Substitutions in a nanobody designed against a thiamine-binding protein domain

The starting design was a 121-residue nanobody (VHH) modelled against a thiamine-binding protein domain-containing protein from an Acidimicrobiaceae bacterium. All structures and binding outcomes described here were computed rather than measured.

Target sequence: MLSRMRIEFTIEPWVEGGHPPYVVAAVSTAEASGLDIDLGPFGTGVEGPADELYRLVPSVLEAAMTAGAERVSLQISWVPDR

Starting design: QVQLVESGGGLVQAGGSLRLSCTASGYGFSRYLLAWYRQAPGKERELVAAITAKGRPDYADSVKGRFTISRDNTKNTVSLQMDSLKPEDTAVYYCNADRYDTDLGDLLDFWGQGTQVTVSS

Residues are numbered sequentially along each chain, without an antibody numbering scheme. The binder's CDR2 lay against an acidic target strand bearing D36 and D38 and reached the following loop at P41 and F42. L33 of CDR1 rested on target L39, G40 and P41, while CDR3 covered target H19 and a helix bearing V24, V27, S28 and E31. Each variant was built on, and compared with, the best design up to that point, termed the parent.

Y100K replaced a CDR3 tyrosine that lay against target V27, S28 and E31 and hydrogen-bonded to S28. The predicted affinity came out far behind the parent's, and the variant could not be placed reliably on the target. Although lysine could in principle pair with target E31, it probably could not replace the broad ring covering the helix.

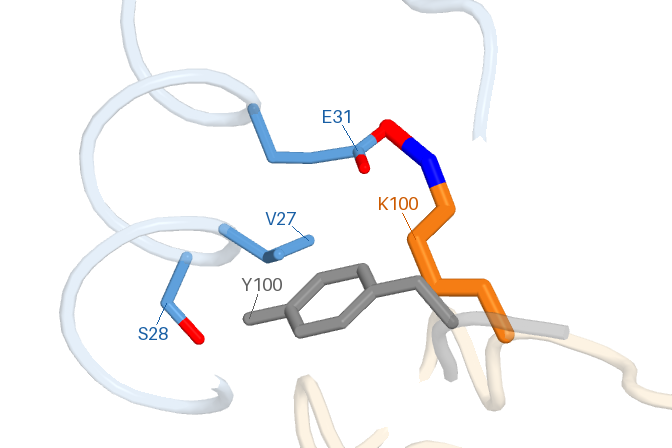
Y100K near target V27, S28 and E31, with the old side chain in gray, the new one in orange and target residues in blue. Dashes in these pictures mark polar contacts in a single prediction; some don't hold up in repeat predictions, and the text doesn't count them.

D58Y altered a CDR2 aspartate that touched target P41 and F42. Predicted binding went up, and the variant became the parent. The tyrosine met the same residues, and an aromatic ring probably suited the nonpolar proline and phenylalanine better than a carboxylate, which is costly to bury.

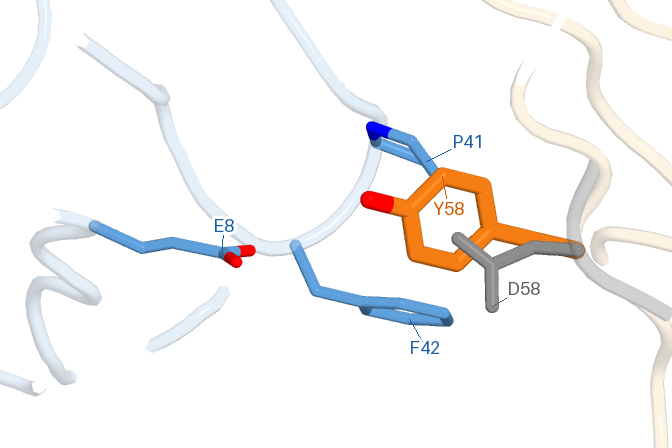
D58Y with target E8, P41 and F42.

R56F, D98F and D109N were introduced together. Binder R56 had formed a salt bridge with target D38, close to the like-charged target R6; binder D98 had hydrogen-bonded to target H19, and D109 had leaned on it. The predicted result was a large setback, with no dependable pose. Losing polar interactions at both sites may have been responsible, but the substitutions could not be separated.

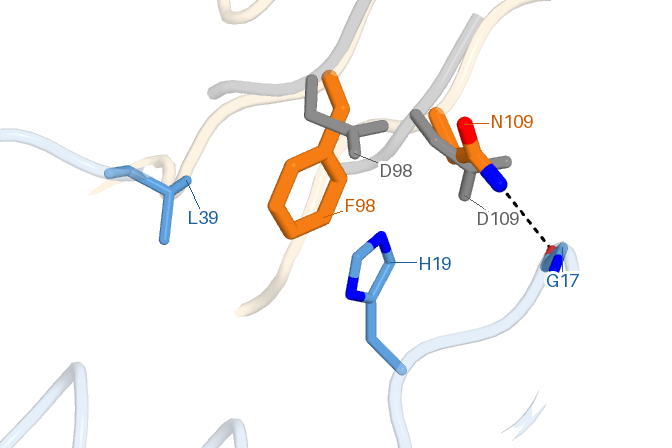
D98F and D109N with target G17, H19 and L39.

A53N, K54R and L107F spanned CDR2 and CDR3. Binder A53 had grazed target D38, K54 had paired with target D36 and contacted D38, and L107 had lain against target H19, V24, V27 and L39. If tested, this variant was expected to come out level with the parent, which was retained. The asparagine hydrogen-bonded to the backbone of target I37 and L39, the arginine added a salt bridge to target E47, and the phenylalanine also reached target V23. Lost contacts, including those between the framework and target E16, may have offset these gains.

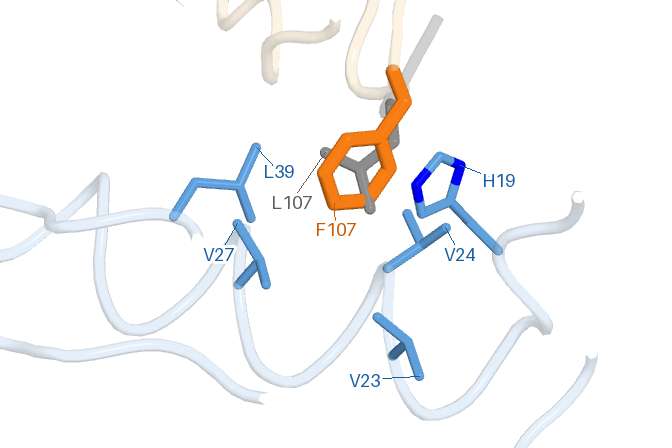
L107F with target H19, V23, V24, V27 and L39.

A53S, K54W and L108T changed the same CDR2 pair, which sat by target D36 and D38, and a CDR3 leucine with no persistent contact. Checked in silico, the combination looked like an upgrade and was carried forward. Binder S53 hydrogen-bonded to target D38, and T108 only brushed target H19. The tryptophan spread over target R6, D36 to D38 and G45 to E47, replacing the salt bridge to D36 with a hydrogen bond. Binder R31 and R56 also gained salt bridges to target E31 and E8, respectively. The indole's broad coverage of the strands was a plausible cause, though it was not isolated.

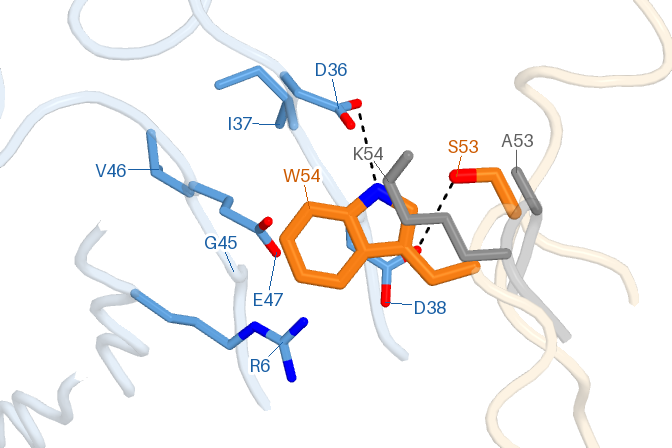
K54W and A53S with target R6, D36 to D38 and G45 to E47.

D106T replaced a CDR3 aspartate that scarcely reached target V24. The computed affinity came out about even with the parent's, and the substitution was not kept. Threonine made equally little contact, suggesting a peripheral position.

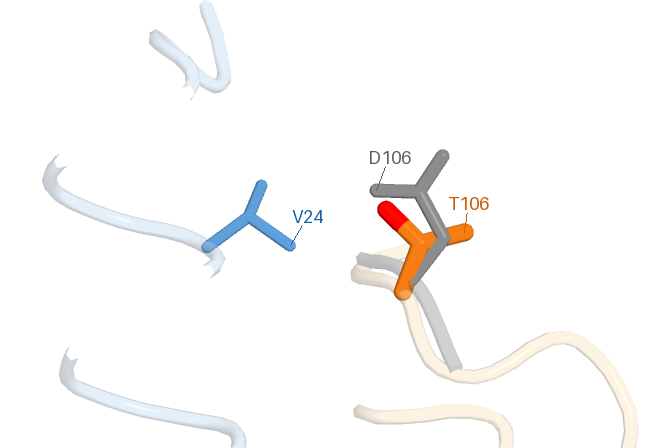
D106T beside target V24.

S53R, R56N and L107Y replaced the serine bonded to target D38, the arginine paired with target E8 and the leucine resting on target H19, V27 and L39. Predicted binding went down. Binder R53 formed a salt bridge with target D36 and N56 hydrogen-bonded to target D38, but the E8 pairing was gone. The tyrosine reached target V23 and V24, while both it and binder L33 lost target L39, suggesting that the larger side chains had shifted the fit.

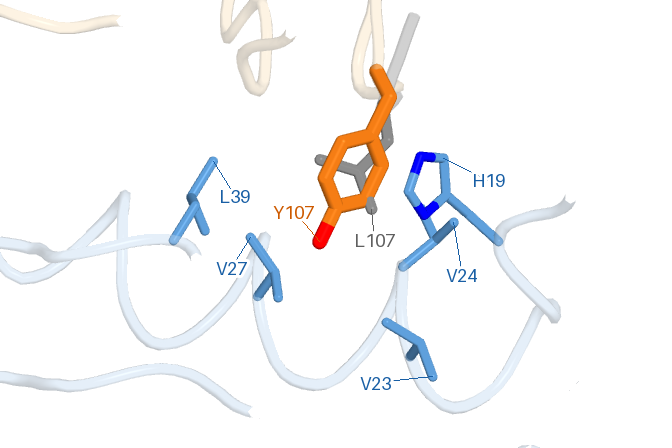
L107Y with target H19, V23, V24, V27 and L39.

S53K, W54Y and D106F changed the serine at target D38, the tryptophan lying across the strands and the aspartate near target V24. The predictions indicated a large setback. The lysine paired with target D36 and the phenylalanine remained marginal, while the tyrosine touched only target D36 and D38. The salt bridges of binder R31 and R56 to target E31 and E8 also disappeared. Reduced coverage of the strands probably contributed, despite position 54 remaining aromatic.

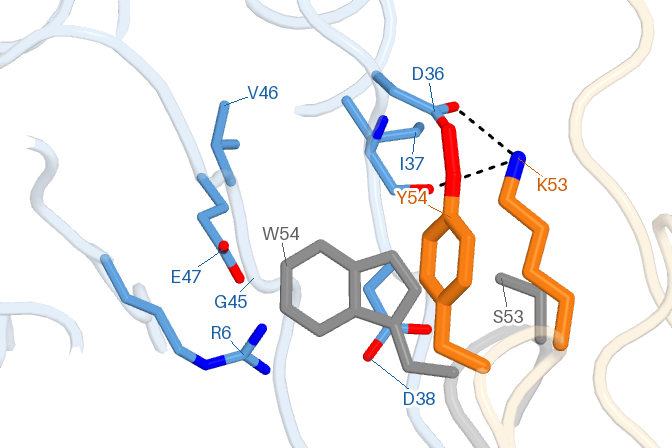
W54Y and S53K with target R6, D36 to D38 and G45 to E47.

R31K exchanged the CDR1 arginine that formed a salt bridge with target E31. The variant was expected to perform on a level with the parent and was not adopted. The lysine made no lasting contact, so this salt bridge appeared to contribute little, as is common for ion pairs exposed to water.

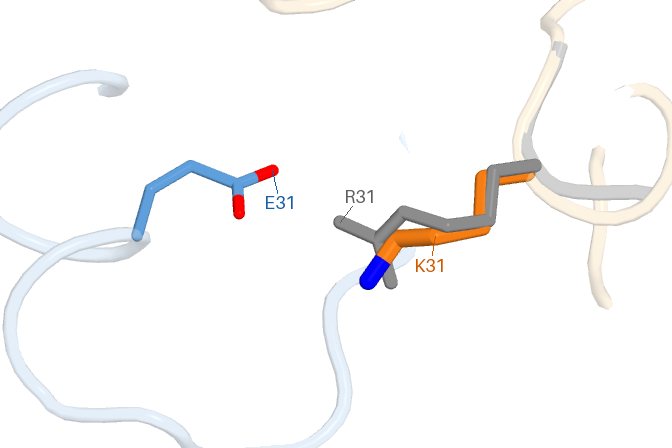
R31K beside target E31.

A50L, S53R and Y58G all fell in CDR2, where the alanine had touched target P41, the serine D38, and the tyrosine P41 and F42. In silico this looked like a severe downgrade, and no reliable binding arrangement emerged. Leucine may have crowded the target's proline while glycine removed the ring covering that loop, although the arginine could also have contributed.

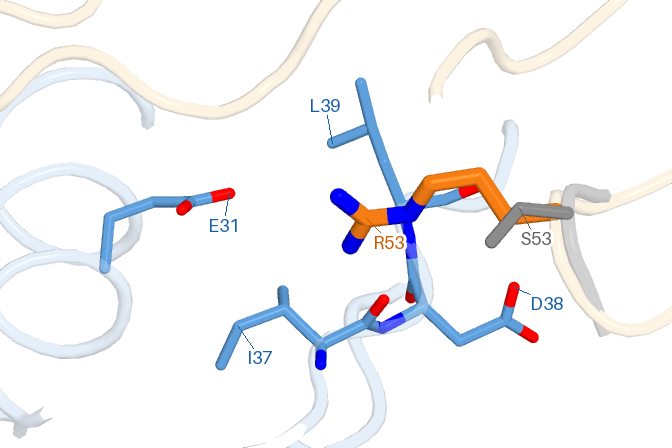
S53R with target E31, I37, D38 and L39, with the variant laid onto the parent's pose.

S53R, D98E and L107W enlarged the serine bonded to target D38, the aspartate bonded to target H19 and the leucine on target H19, V27 and L39. The modelled affinity fell behind the parent's. The arginine again paired with target D36, and the glutamate kept the bond to H19. Like tyrosine before it, the tryptophan reached target V23 and V24 but left L39, as did binder L33. Both variants carried S53R, so the effect of the ring remained uncertain.

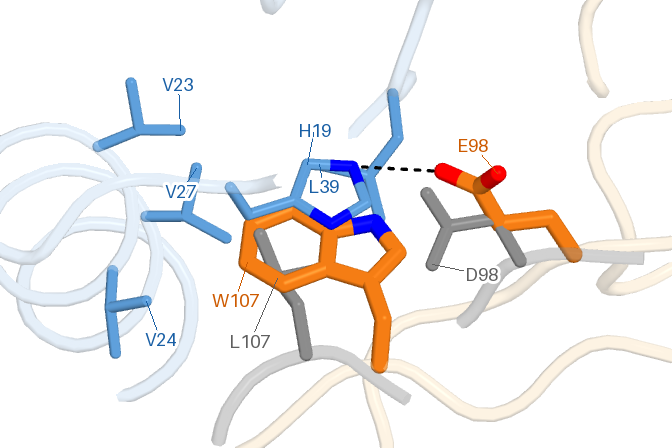
L107W and D98E with target H19, V23, V24, V27 and L39.

L33Y, T52Q and S53R replaced the leucine on target L39, G40 and P41 and the two hydroxyl-bearing residues that hydrogen-bonded to target D38. Predicted binding dropped sharply, and the model found no convincing pose. All three side chains grew, and this closely fitted part of the interface probably lacked room for them together.

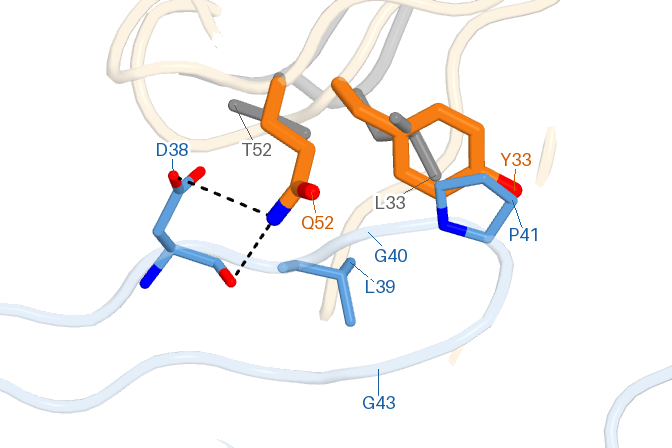
T52Q and L33Y with target D38, L39, G40, P41 and G43.

T52S, W54R and T108Y altered the threonine on target D38, the tryptophan covering the strands and the threonine grazing target H19. The computed outcome was a setback. The serine kept the hydrogen bond to D38 but not the packing, and the tyrosine stayed marginal. The arginine formed a salt bridge with target D36, yet touched only D36 and D38. Neither charge pairing nor new bonds from binder S53 to the target L39 backbone seemed to repay the lost surface.

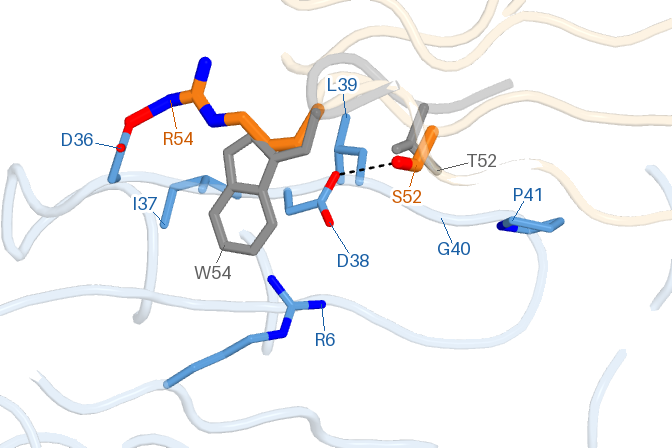
W54R and T52S with target R6 and D36 to P41.

S53H, W54N and D109L again changed the serine at target D38 and the tryptophan beside it, together with the aspartate against target H19. If tested, the variant was expected to trail the parent. The histidine and asparagine both hydrogen-bonded to target D36, and the leucine still touched H19. However, position 54 no longer reached target R6 or G45 to E47, and binder R56 lost target E8. Polar bonds again seemed a poor exchange for the indole's coverage.

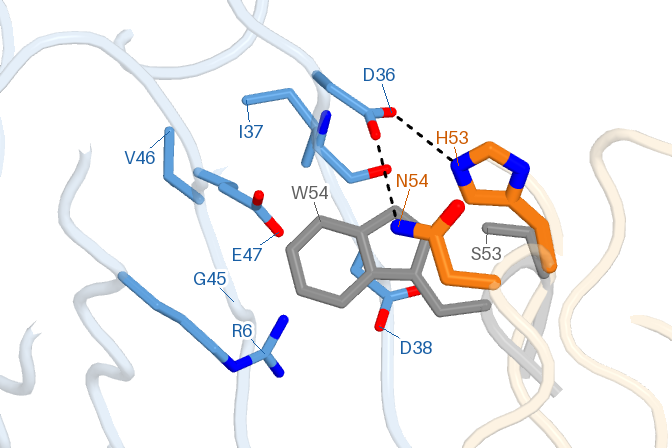
W54N and S53H with target R6, D36 to D38 and G45 to E47.

D98V, L107V and D109S changed three CDR3 residues around target H19, of which the leucine also touched target V27 and L39. The calculations pointed to a downgrade. Binder V98 only skimmed target H19 and L39, V107 retained H19 alone, and S109 made no stable contact. The side chains were probably too short, taken together, to fill the space between the target's loop and helix.

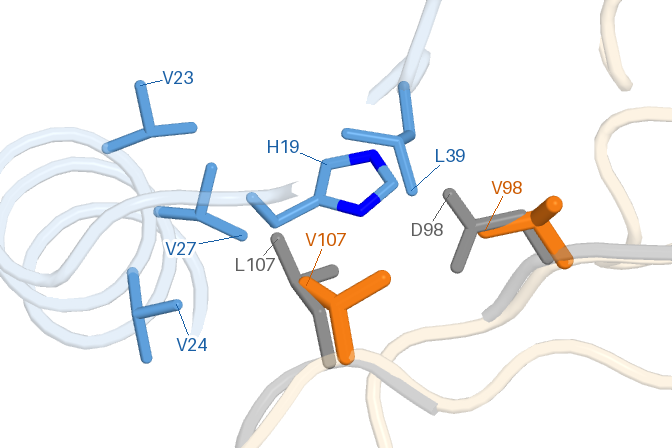
L107V and D98V with target H19, V23, V24, V27 and L39.

L107F was next made alone, replacing the leucine on target H19, V27 and L39. Its predicted affinity came out behind the parent's. The ring kept those partners and added target V23 and V24, while binder R31 lost a salt bridge that had seemed dispensable. The contacts did not explain the decline. Leucine may simply have fitted better, with the accompanying substitutions or the different parent masking this in the earlier L107F variant.

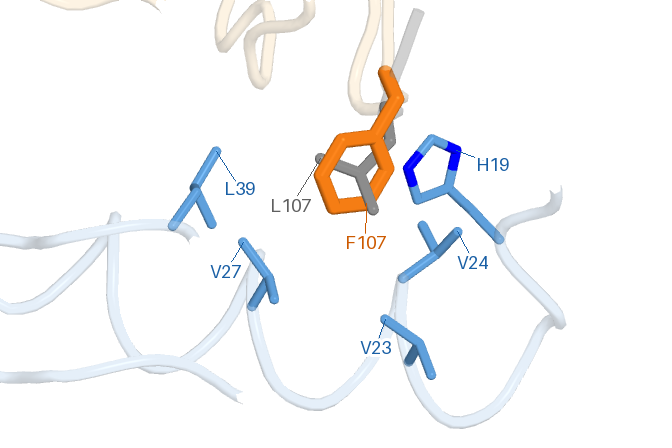
L107F as a single substitution, with target H19, V23, V24, V27 and L39.

T52P, Y100G and D109S replaced the threonine bonded to target D38, the tyrosine on target V27, S28 and E31, and the aspartate against target H19. Predicted binding fell steeply, leaving no trustworthy pose. Removal of the tyrosine might have sufficed, given the Y100K result, although proline also eliminated a hydrogen-bonding hydroxyl and may have distorted CDR2.

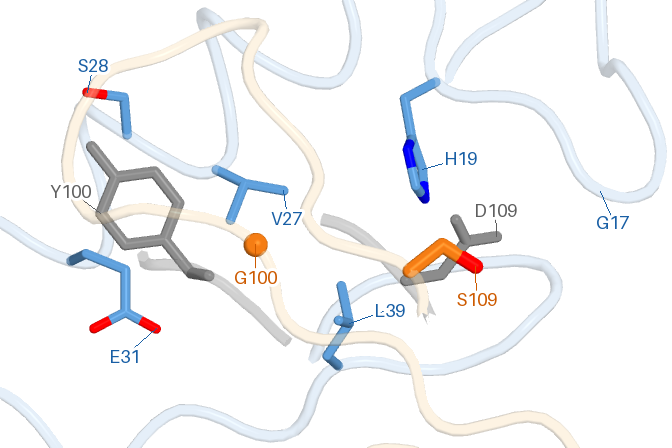
Y100G and D109S with target G17, H19, V27, S28, E31 and L39, with the variant laid onto the parent's pose.

G55R, D98L and L104E changed the aspartate hydrogen-bonded to target H19 and two residues with no regular target contact. The predicted result was an improvement, and the variant became the parent. The leucine packed against H19, and binder D109 took over the hydrogen bond, while binder R55 and E104 remained out of contact. Pairing a nonpolar neighbour with a polar one may have suited the histidine. Earlier variants with phenylalanine or valine at position 98 had fared worse, but both had also replaced D109. The contribution of D98L was not isolated.

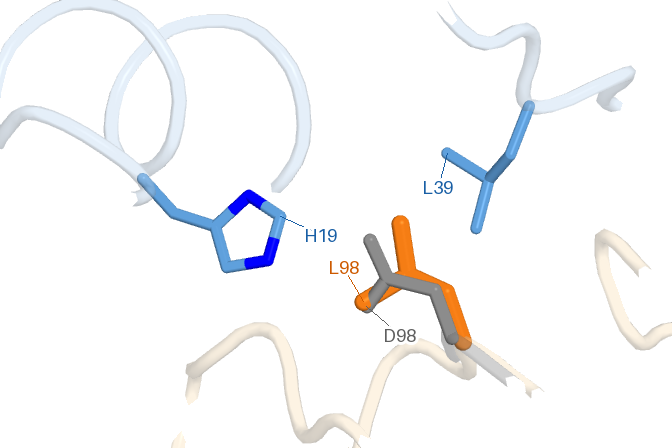
D98L with target H19 and L39.

T102P replaced a CDR3 threonine that made no sustained contact with the target. Checked in silico, it made little difference, and the parent was retained. The proline was likewise out of contact, and the loop apparently tolerated its rigidity.

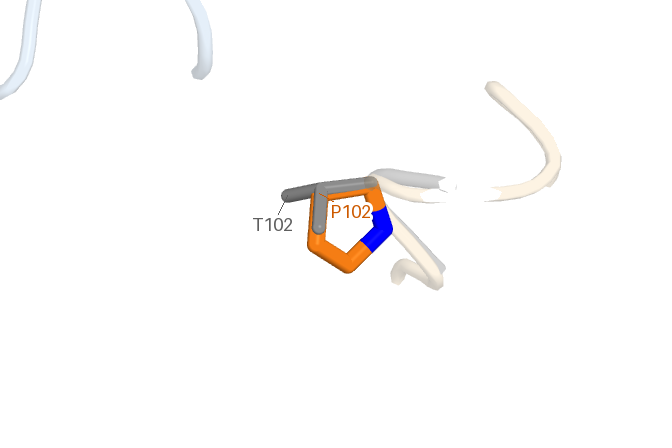
T102P, with no target residue close enough to be drawn.

The best design overall carried A53S, K54W, G55R, D58Y, D98L, L104E and L108T. It was predicted to bind far better than the starting design, with a confidently modelled interface.

Final design: QVQLVESGGGLVQAGGSLRLSCTASGYGFSRYLLAWYRQAPGKERELVAAITSWRRPYYADSVKGRFTISRDNTKNTVSLQMDSLKPEDTAVYYCNALRYDTDEGDLTDFWGQGTQVTVSS

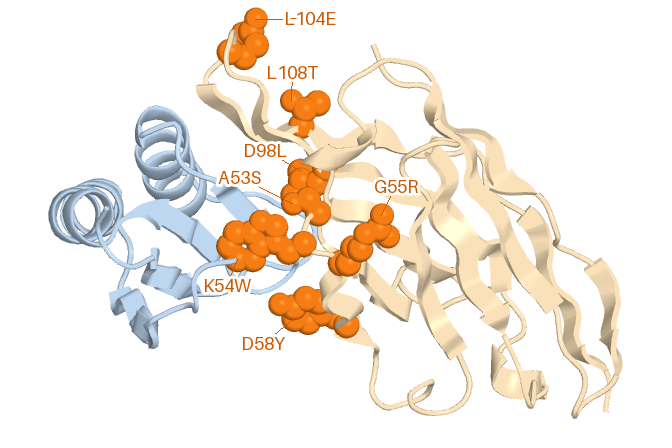
The final complex, with the target in pale blue, the binder in pale orange and side chains that differ from the start as orange spheres.

The predictions favored aromatic side chains at three binder positions: tryptophan at 54 across the target's strands, tyrosine at 58 on target P41 and F42, and tyrosine at 100 on the helix. The preferences at 58 and 100 were supported by single substitutions, whereas that at 54 rested on combinations. Between these rings, the favored designs had small hydroxyl-bearing residues at 52 and 53 for target D38, with binder L33 and A50 against target P41 and R56 paired with target E8 and D38. Around target H19, the best arrangement was leucine at 98 and 107 with a hydrogen-bonding aspartate at 109. Single substitutions at binder positions 31, 102 and 106 mattered little.

The predictions disfavored removing Y100, trading W54 for a smaller or charged residue, and placing a ring at 107 in the later designs. Every variant with a large or basic residue at 53 also fared worse, although each carried other substitutions. Overall, the modelled target rewarded well-fitted packing more consistently than additional salt bridges to its acidic surface.